The target is a TraR/DksA family transcriptional regulator from Alkalimonas.

Target sequence: MSIRLNQLRTRLLEEQQQLQQHIAHVLAGQPSLDYQQLHLKLQQLPLPRWPELLLHWHTPELRGPSKRLEAVQAALSQMEIGLYGICCDCENRIEAKRLERDPAEQRCAQCRFSG

Starting minibinder sequence: NKEFIKAILKLLKELIKLNVSEEEVEEILKKAIREEAGGHLSEDEIEKLLESVLPYWRVLRRRRRRRQ

Here is the predicted structure of the unmutated complex.
Amino acid sequence: MSIRLNQLRTRLLEEQQQLQQHIAHVLAGQPSLDYQQLHLKLQQLPLPRWPELLLHWHTPELRGPSKRLEAVQAALSQMEIGLYGICCDCENRIEAKRLERDPAEQRCAQCRFSG
Amino acid sequence: NKEFIKAILKLLKELIKLNVSEEEVEEILKKAIREEAGGHLSEDEIEKLLESVLPYWRVLRRRRRRRQ
């Protein structure tokens, strides 16, 4: 169990780094003054604060990556506090197959498909 | 330490119900962590624990807002 949890944690940490790099690359490669301002603001923030700013800024091309970063960070947070694999809606365990497919999964199958 | 995490989670659930600002949540959580630690955690360790809890709380808060 601890070896499997460490493997999932490693996958999440790698994805977090890739998302940070991708978001920064997208912003640095744009001549838009709006993106340059966003990039400067992000450089002043710790990574856990990035999703809220990015989602509020309303950048459609970064919406998917930003939501993914938030989910990855939530899963890492759950690992830190001992709640990894617990559905955020019903508090039942999330199915192991779902967590293997997506380590950042936050809901069990029942809650995901009923709501 | 399970009791500690349990107390913090109970507080998080109450804070979501009250719809308080994130700044207020951070202050309330930091104070609760400090009290529960009973002097066994440095301010740096308290801040690190706070930062580790907040990403999960933000997801819970976002889901509550959708239901409203």

Every structure and outcome here reflects how a prediction model sees the interface, and none is a laboratory measurement.

## Mutant 1: Y56F

Y56F, in the binder's third helix, leaves predicted binding about the same. The tyrosine lies against target Q78 and L83. Phenylalanine keeps both contacts, reaches target C88 and makes a backbone hydrogen bond to S77, while binder E51 loses its salt bridge with target R49. The hydroxyl appears dispensable here. The starting design remains the best design so far.

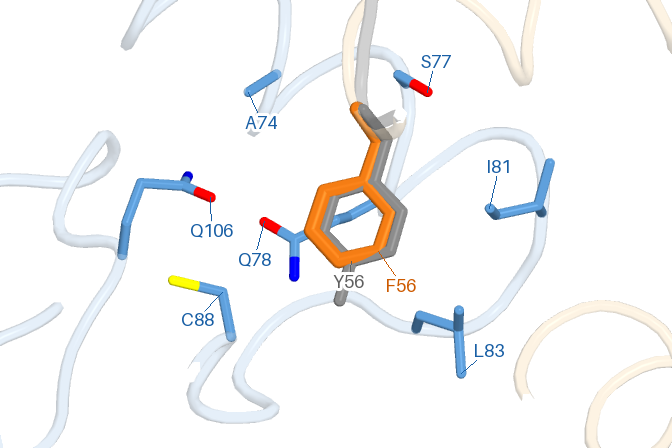
Y56F near target S77, Q78, L83 and C88, with the old side chain in gray, the new one in orange and target residues in blue. Throughout, dashed lines are the polar contacts of just the one model drawn; a bond that most other predictions lack is treated as absent in the text.

## Mutant 2: V53E and V59M

Together, V53E and V59M in helix 3 are predicted to destabilize the complex. Binder V53 originally grazes target S77 and I81, and V59 rests on target E70 and A74. The mutant cannot be placed reliably, so its contacts are unknown. A charge beside the hydrophobic I81 may be costly, but neither replacement is tested alone. Both are dropped.

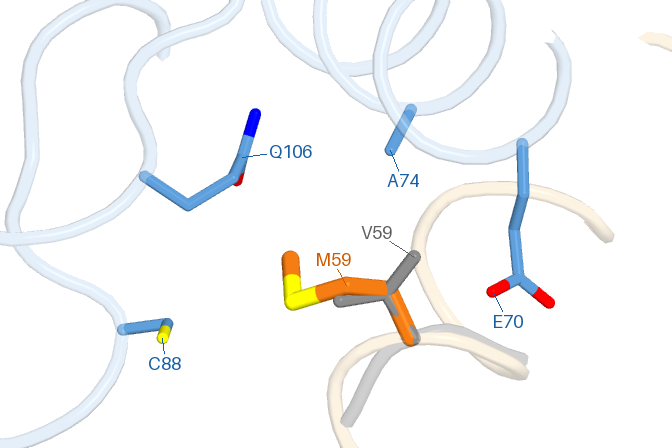
V59M with target E70, A74, C88 and Q106.

## Mutant 3: I5N

In helix 1, I5N is computed to be neutral. Asparagine preserves the isoleucine's contact with target I81 and adds a hydrogen bond to that residue's backbone. The new bond may only make up for the loss of hydrophobic surface. The replacement is not kept.

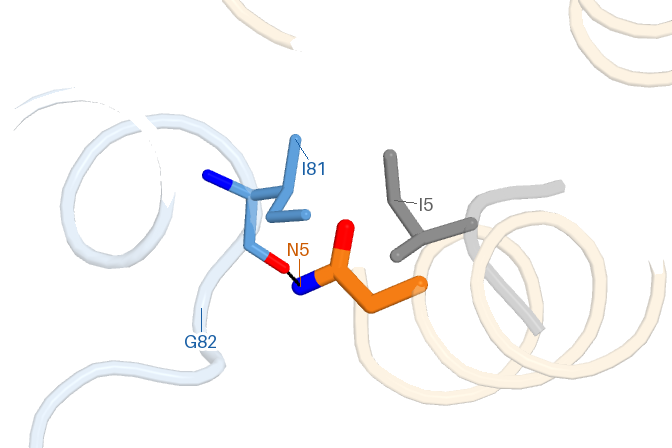
I5N beside target I81 and G82.

## Mutant 4: E22G

Predicted binding hardly moves with E22G in helix 2. The binder's glutamate sits near another negative charge, target E52, whereas glycine makes no consistent contact. Relieving that repulsion brings no evident benefit, perhaps because glycine is also a poor helix former. E22 stays.

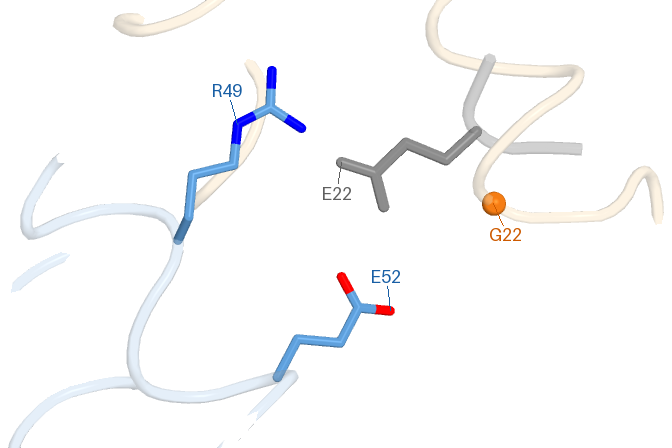
E22G with target R49 and E52.

## Mutant 5: R58Q

R58Q in helix 3 is predicted to neither stabilize nor destabilize the complex. The arginine hydrogen-bonds to the backbone of target P48 and forms a salt bridge with target E52, but also lies near the target's positive R49. Glutamine only brushes target E52 and E70. Attraction and repulsion disappear together and plausibly cancel, and the best design so far keeps R58.

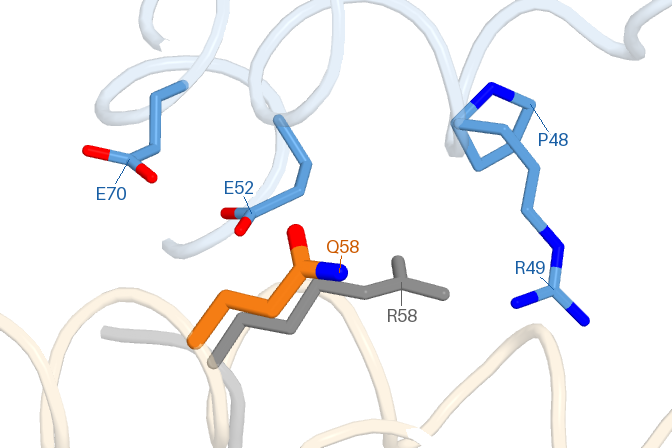
R58Q among target P48, R49, E52 and E70.

## Mutant 6: L9F and Y56E

With L9F in helix 1 and Y56E in helix 3, predicted binding is much weaker. Both original side chains touch target L83, and the mutant has no dependable modelled position on the target. Trading a ring for a carboxylate beside this leucine could spoil a hydrophobic patch, though extra bulk at binder position 9 could also contribute. Neither replacement is carried forward.

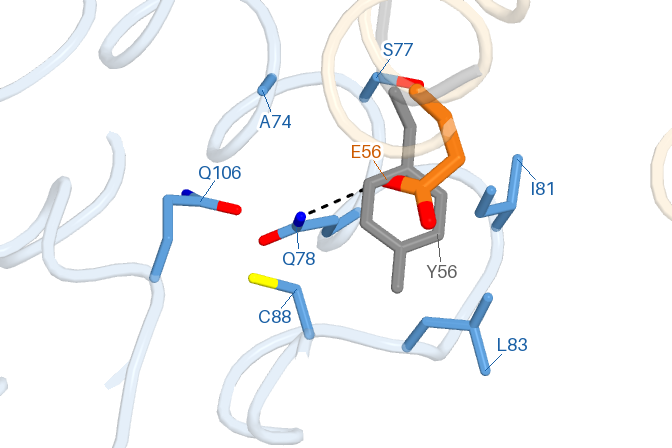
Y56E with target Q78, I81, L83 and their neighbors.

## Mutant 7: R63N

R63N, late in helix 3, makes little difference to computed binding. The arginine contacts target C88 and R107 and pairs with target D89, while asparagine retains only C88. Binder V59 also gains contact with target Q106. Losing the salt bridge may be offset by removing a positive charge near R107. The binder retains R63.

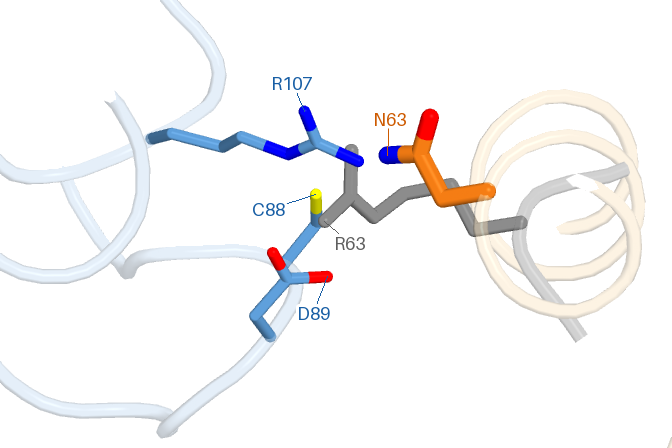
R63N next to target C88, D89 and R107.

## Mutant 8: I5S

With I5S in helix 1, predicted binding is much stronger. Where isoleucine leans on target I81, serine hydrogen-bonds to its backbone and settles against the target loop residues G82 and L83. Binder K13 also comes to rest on target E91, and binder V53 gains a backbone hydrogen bond to target S77.

Asparagine bonds to the same backbone without benefit, so the likely advantage is a hydrogen bond from a side chain small enough to fit close to the loop. This mutant becomes the best design so far.

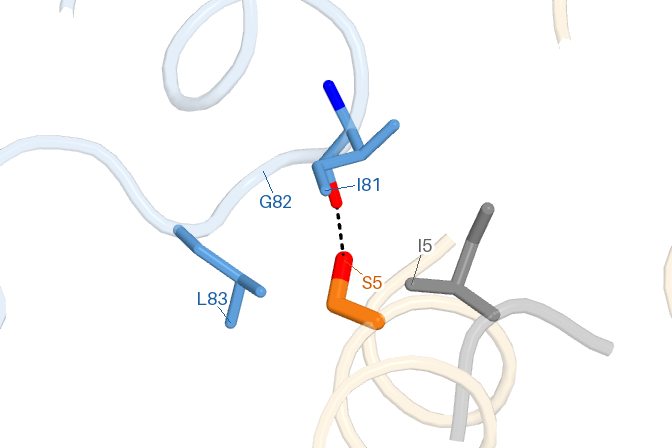
I5S with target I81, G82 and L83.

## Mutant 9: L9D and E51Q

Combining L9D in helix 1 with E51Q in helix 3 is computed to be neutral. Aspartate still touches target L83, as leucine does, but brings a negative charge near target E91. Binder position 51 gives up its salt bridge with target R49, and binder K13 loses its close packing with E91. The contacts do not explain why these apparent losses cost so little. The pair is set aside.

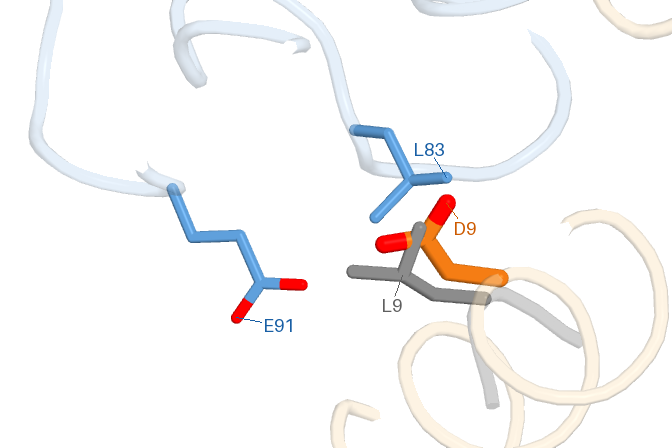
L9D near target L83 and E91.

## Mutant 10: P55T

P55T in helix 3 is predicted to stabilize the complex greatly. Proline sits against target Q73 and S77, while threonine only skims those residues and P48. Elsewhere, binder I8 meets target I81, binder L9 meets target E91, and binder K48 approaches the like-charged target R9. Binder E26 loses its salt bridge with target R49, and the hydrogen bonds from binder V53 and R58 disappear.

Threonine's own contacts do not account for the gain. Proline lacks the amide hydrogen needed for regular helical bonding, so removing it may let helix 3 relax and the binder seat differently. P55T joins I5S in the best design so far.

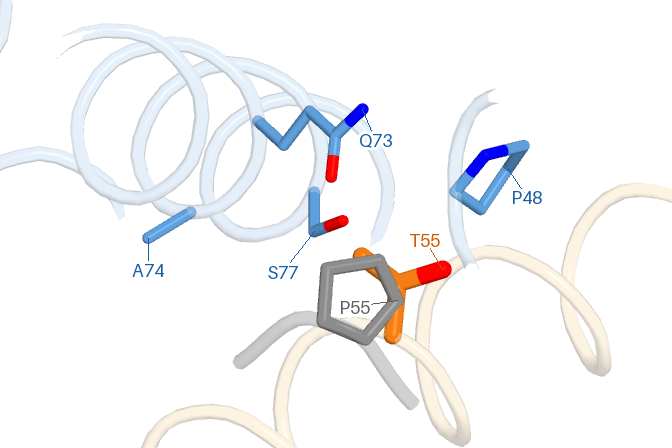
P55T with target P48, Q73, A74 and S77.

## Mutant 11: S52A

Predicted binding holds steady with S52A in helix 3. Like serine, alanine lies against target S77 and E80 and makes a backbone hydrogen bond to S77, which suggests the hydroxyl contributes little. A new salt bridge between binder K48 and target E80 brings no clear gain, and S52 stays.

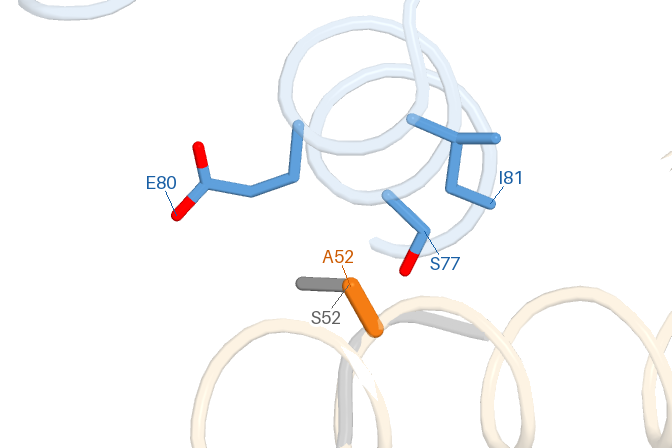
S52A beside target S77, E80 and I81.

## Mutant 12: E22D and R66F

E22D in helix 2 and R66F near the end of helix 3 leave the complex's predicted stability about unchanged. In the best design so far, binder E22 pairs with target R49 and binder R66 with target E70. The aspartate only just reaches R49, and phenylalanine grazes target D89. Binder R62 shifts its packing from target E52 to E70. Neither lost salt bridge seems essential, and neither replacement is adopted.

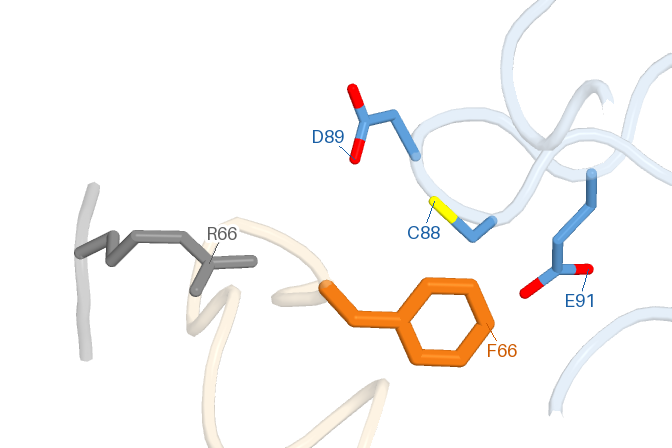
R66F near target C88, D89 and E91, with the old binder laid onto the new pose.

## Mutant 13: S5F

S5F in helix 1 is computed to be highly unfavorable. Phenylalanine touches target I81 and G82 but lacks serine's hydrogen bond to the I81 backbone and its contact with L83. Binder I8 also comes away from I81, and new contacts by binder T55 and R62 do not compensate. The ring probably holds helix 1 off the target loop, consistent with a site suited to a small polar residue. S5 is retained.

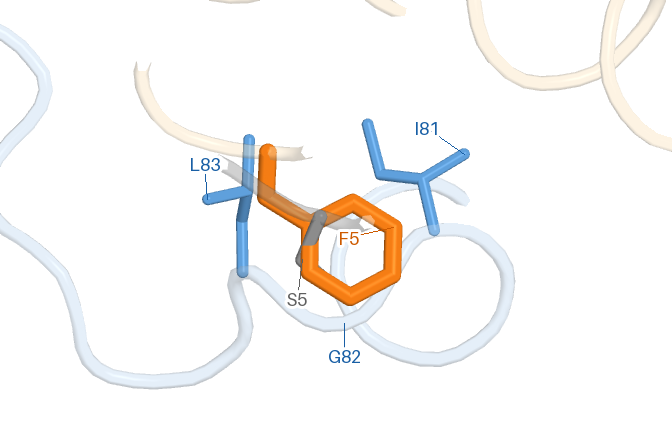
S5F with target I81, G82 and L83.

## Mutant 14: R58Q

Made this time alongside S5 and T55, R58Q again has no clear effect on predicted binding. The arginine now lies against target R49 despite their like charges, while glutamine makes only glancing contact with target P48 and R49. Any relief may be balanced by the loss of binder R61's salt bridge with target E52. The best design so far is unchanged.

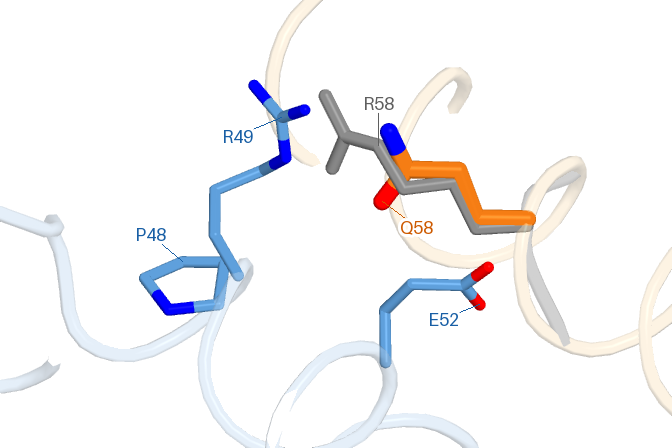
R58Q near target P48, R49 and E52.

## Mutant 15: K13H

The helix 1 replacement K13H is computed to be neither favorable nor unfavorable. Lysine rests against target E91 and forms a salt bridge with it. Histidine stays against E91 and offers a hydrogen bond, so either polar partner seems adequate. K13 remains.

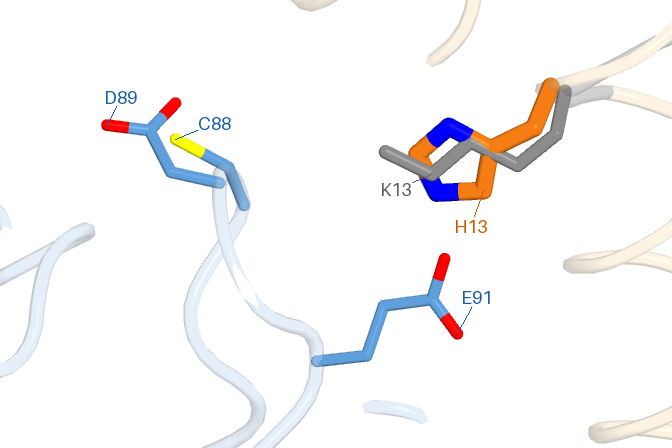
K13H with target C88, D89 and E91.

## Mutant 16: V59F and R62M

When V59F and R62M are made together in helix 3, predicted binding is stronger. Phenylalanine keeps valine's contacts with target E70 and A74 and extends to C88 and Q106. Methionine stays against target E52 but gives up arginine's contact with L55 and salt bridge with E70. Binder T55 settles onto target S77 and binder R65 pairs with target E52, while binder Y56 and L60 part from target L83 and C88, respectively.

The ring may fill space that valine leaves open, although its effect cannot be separated from that of R62M. Both replacements enter the best design so far.

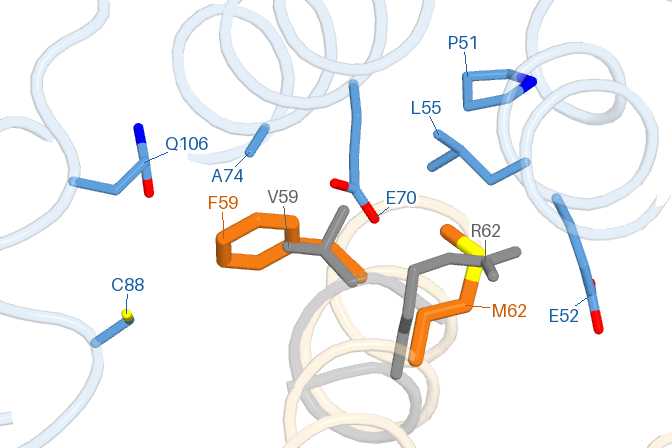
V59F and R62M among target E52, L55, E70, A74, C88 and Q106.

## Mutant 17: S52M and Y56I

S52M and Y56I, both in helix 3, are predicted to destabilize the complex severely. Methionine adds contact with target I81 but loses the backbone hydrogen bond to S77. Isoleucine touches target S77, Q78 and I81, without tyrosine's contact with A74 or hydrogen bond to Q78. Among other shifts, binder I8 leaves target I81 and binder T55 moves from target S77 to Q73. Crowding at position 52, loss of the ring at 56, or both could be responsible. The mutant is discarded.

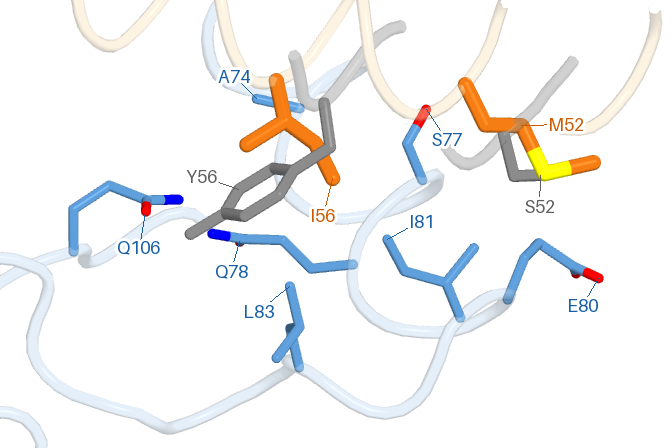
S52M and Y56I with target A74, S77, Q78, E80 and I81.

## The resulting design

The best design overall carries I5S, P55T, V59F and R62M. Its interface is modelled with confidence, and its predicted binding is much stronger than that of the starting design.

Final sequence: NKEFSKAILKLLKELIKLNVSEEEVEEILKKAIREEAGGHLSEDEIEKLLESVLTYWRFLRMRRRRRQ

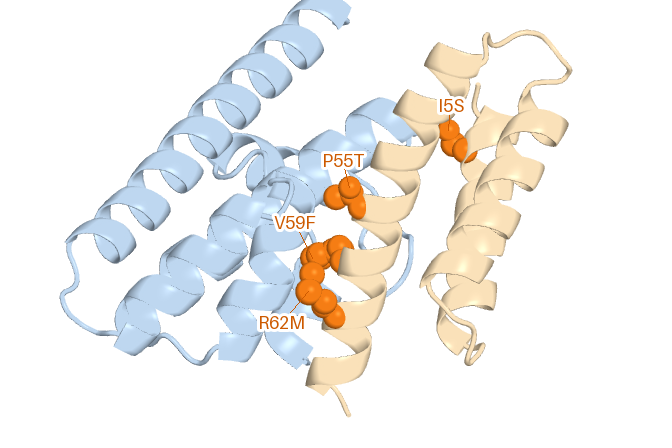
The whole final complex, with the target in pale blue, the binder in pale orange and side chains that differ from the start as orange spheres.

## What the predictions favor

The predictions favor a binder whose first and third helices close around target S77, Q78, I81 and the following loop. At binder position 5 they prefer a small hydrogen-bonding residue: serine does much better than isoleucine or phenylalanine, while asparagine gives no gain. Binder I8, L49, V53 and Y56 supply hydrophobic contact around target I81.

In helix 3, threonine is strongly preferred to proline at position 55. Small residues, serine or alanine, serve equally at 52, as do the aromatic tyrosine and phenylalanine at 56. Phenylalanine at 59, reaching target C88 and Q106, is favored in combination with methionine at 62.

Salt bridges to target R49, E52, E70, D89 and E91 surround this center, but several can be removed with little predicted effect. The changes to avoid lie near target I81 and L83: a bulky ring at binder position 5 and, on the less certain evidence of paired replacements, a long side chain at 52, a negative charge at 53 or loss of the aromatic ring at 56.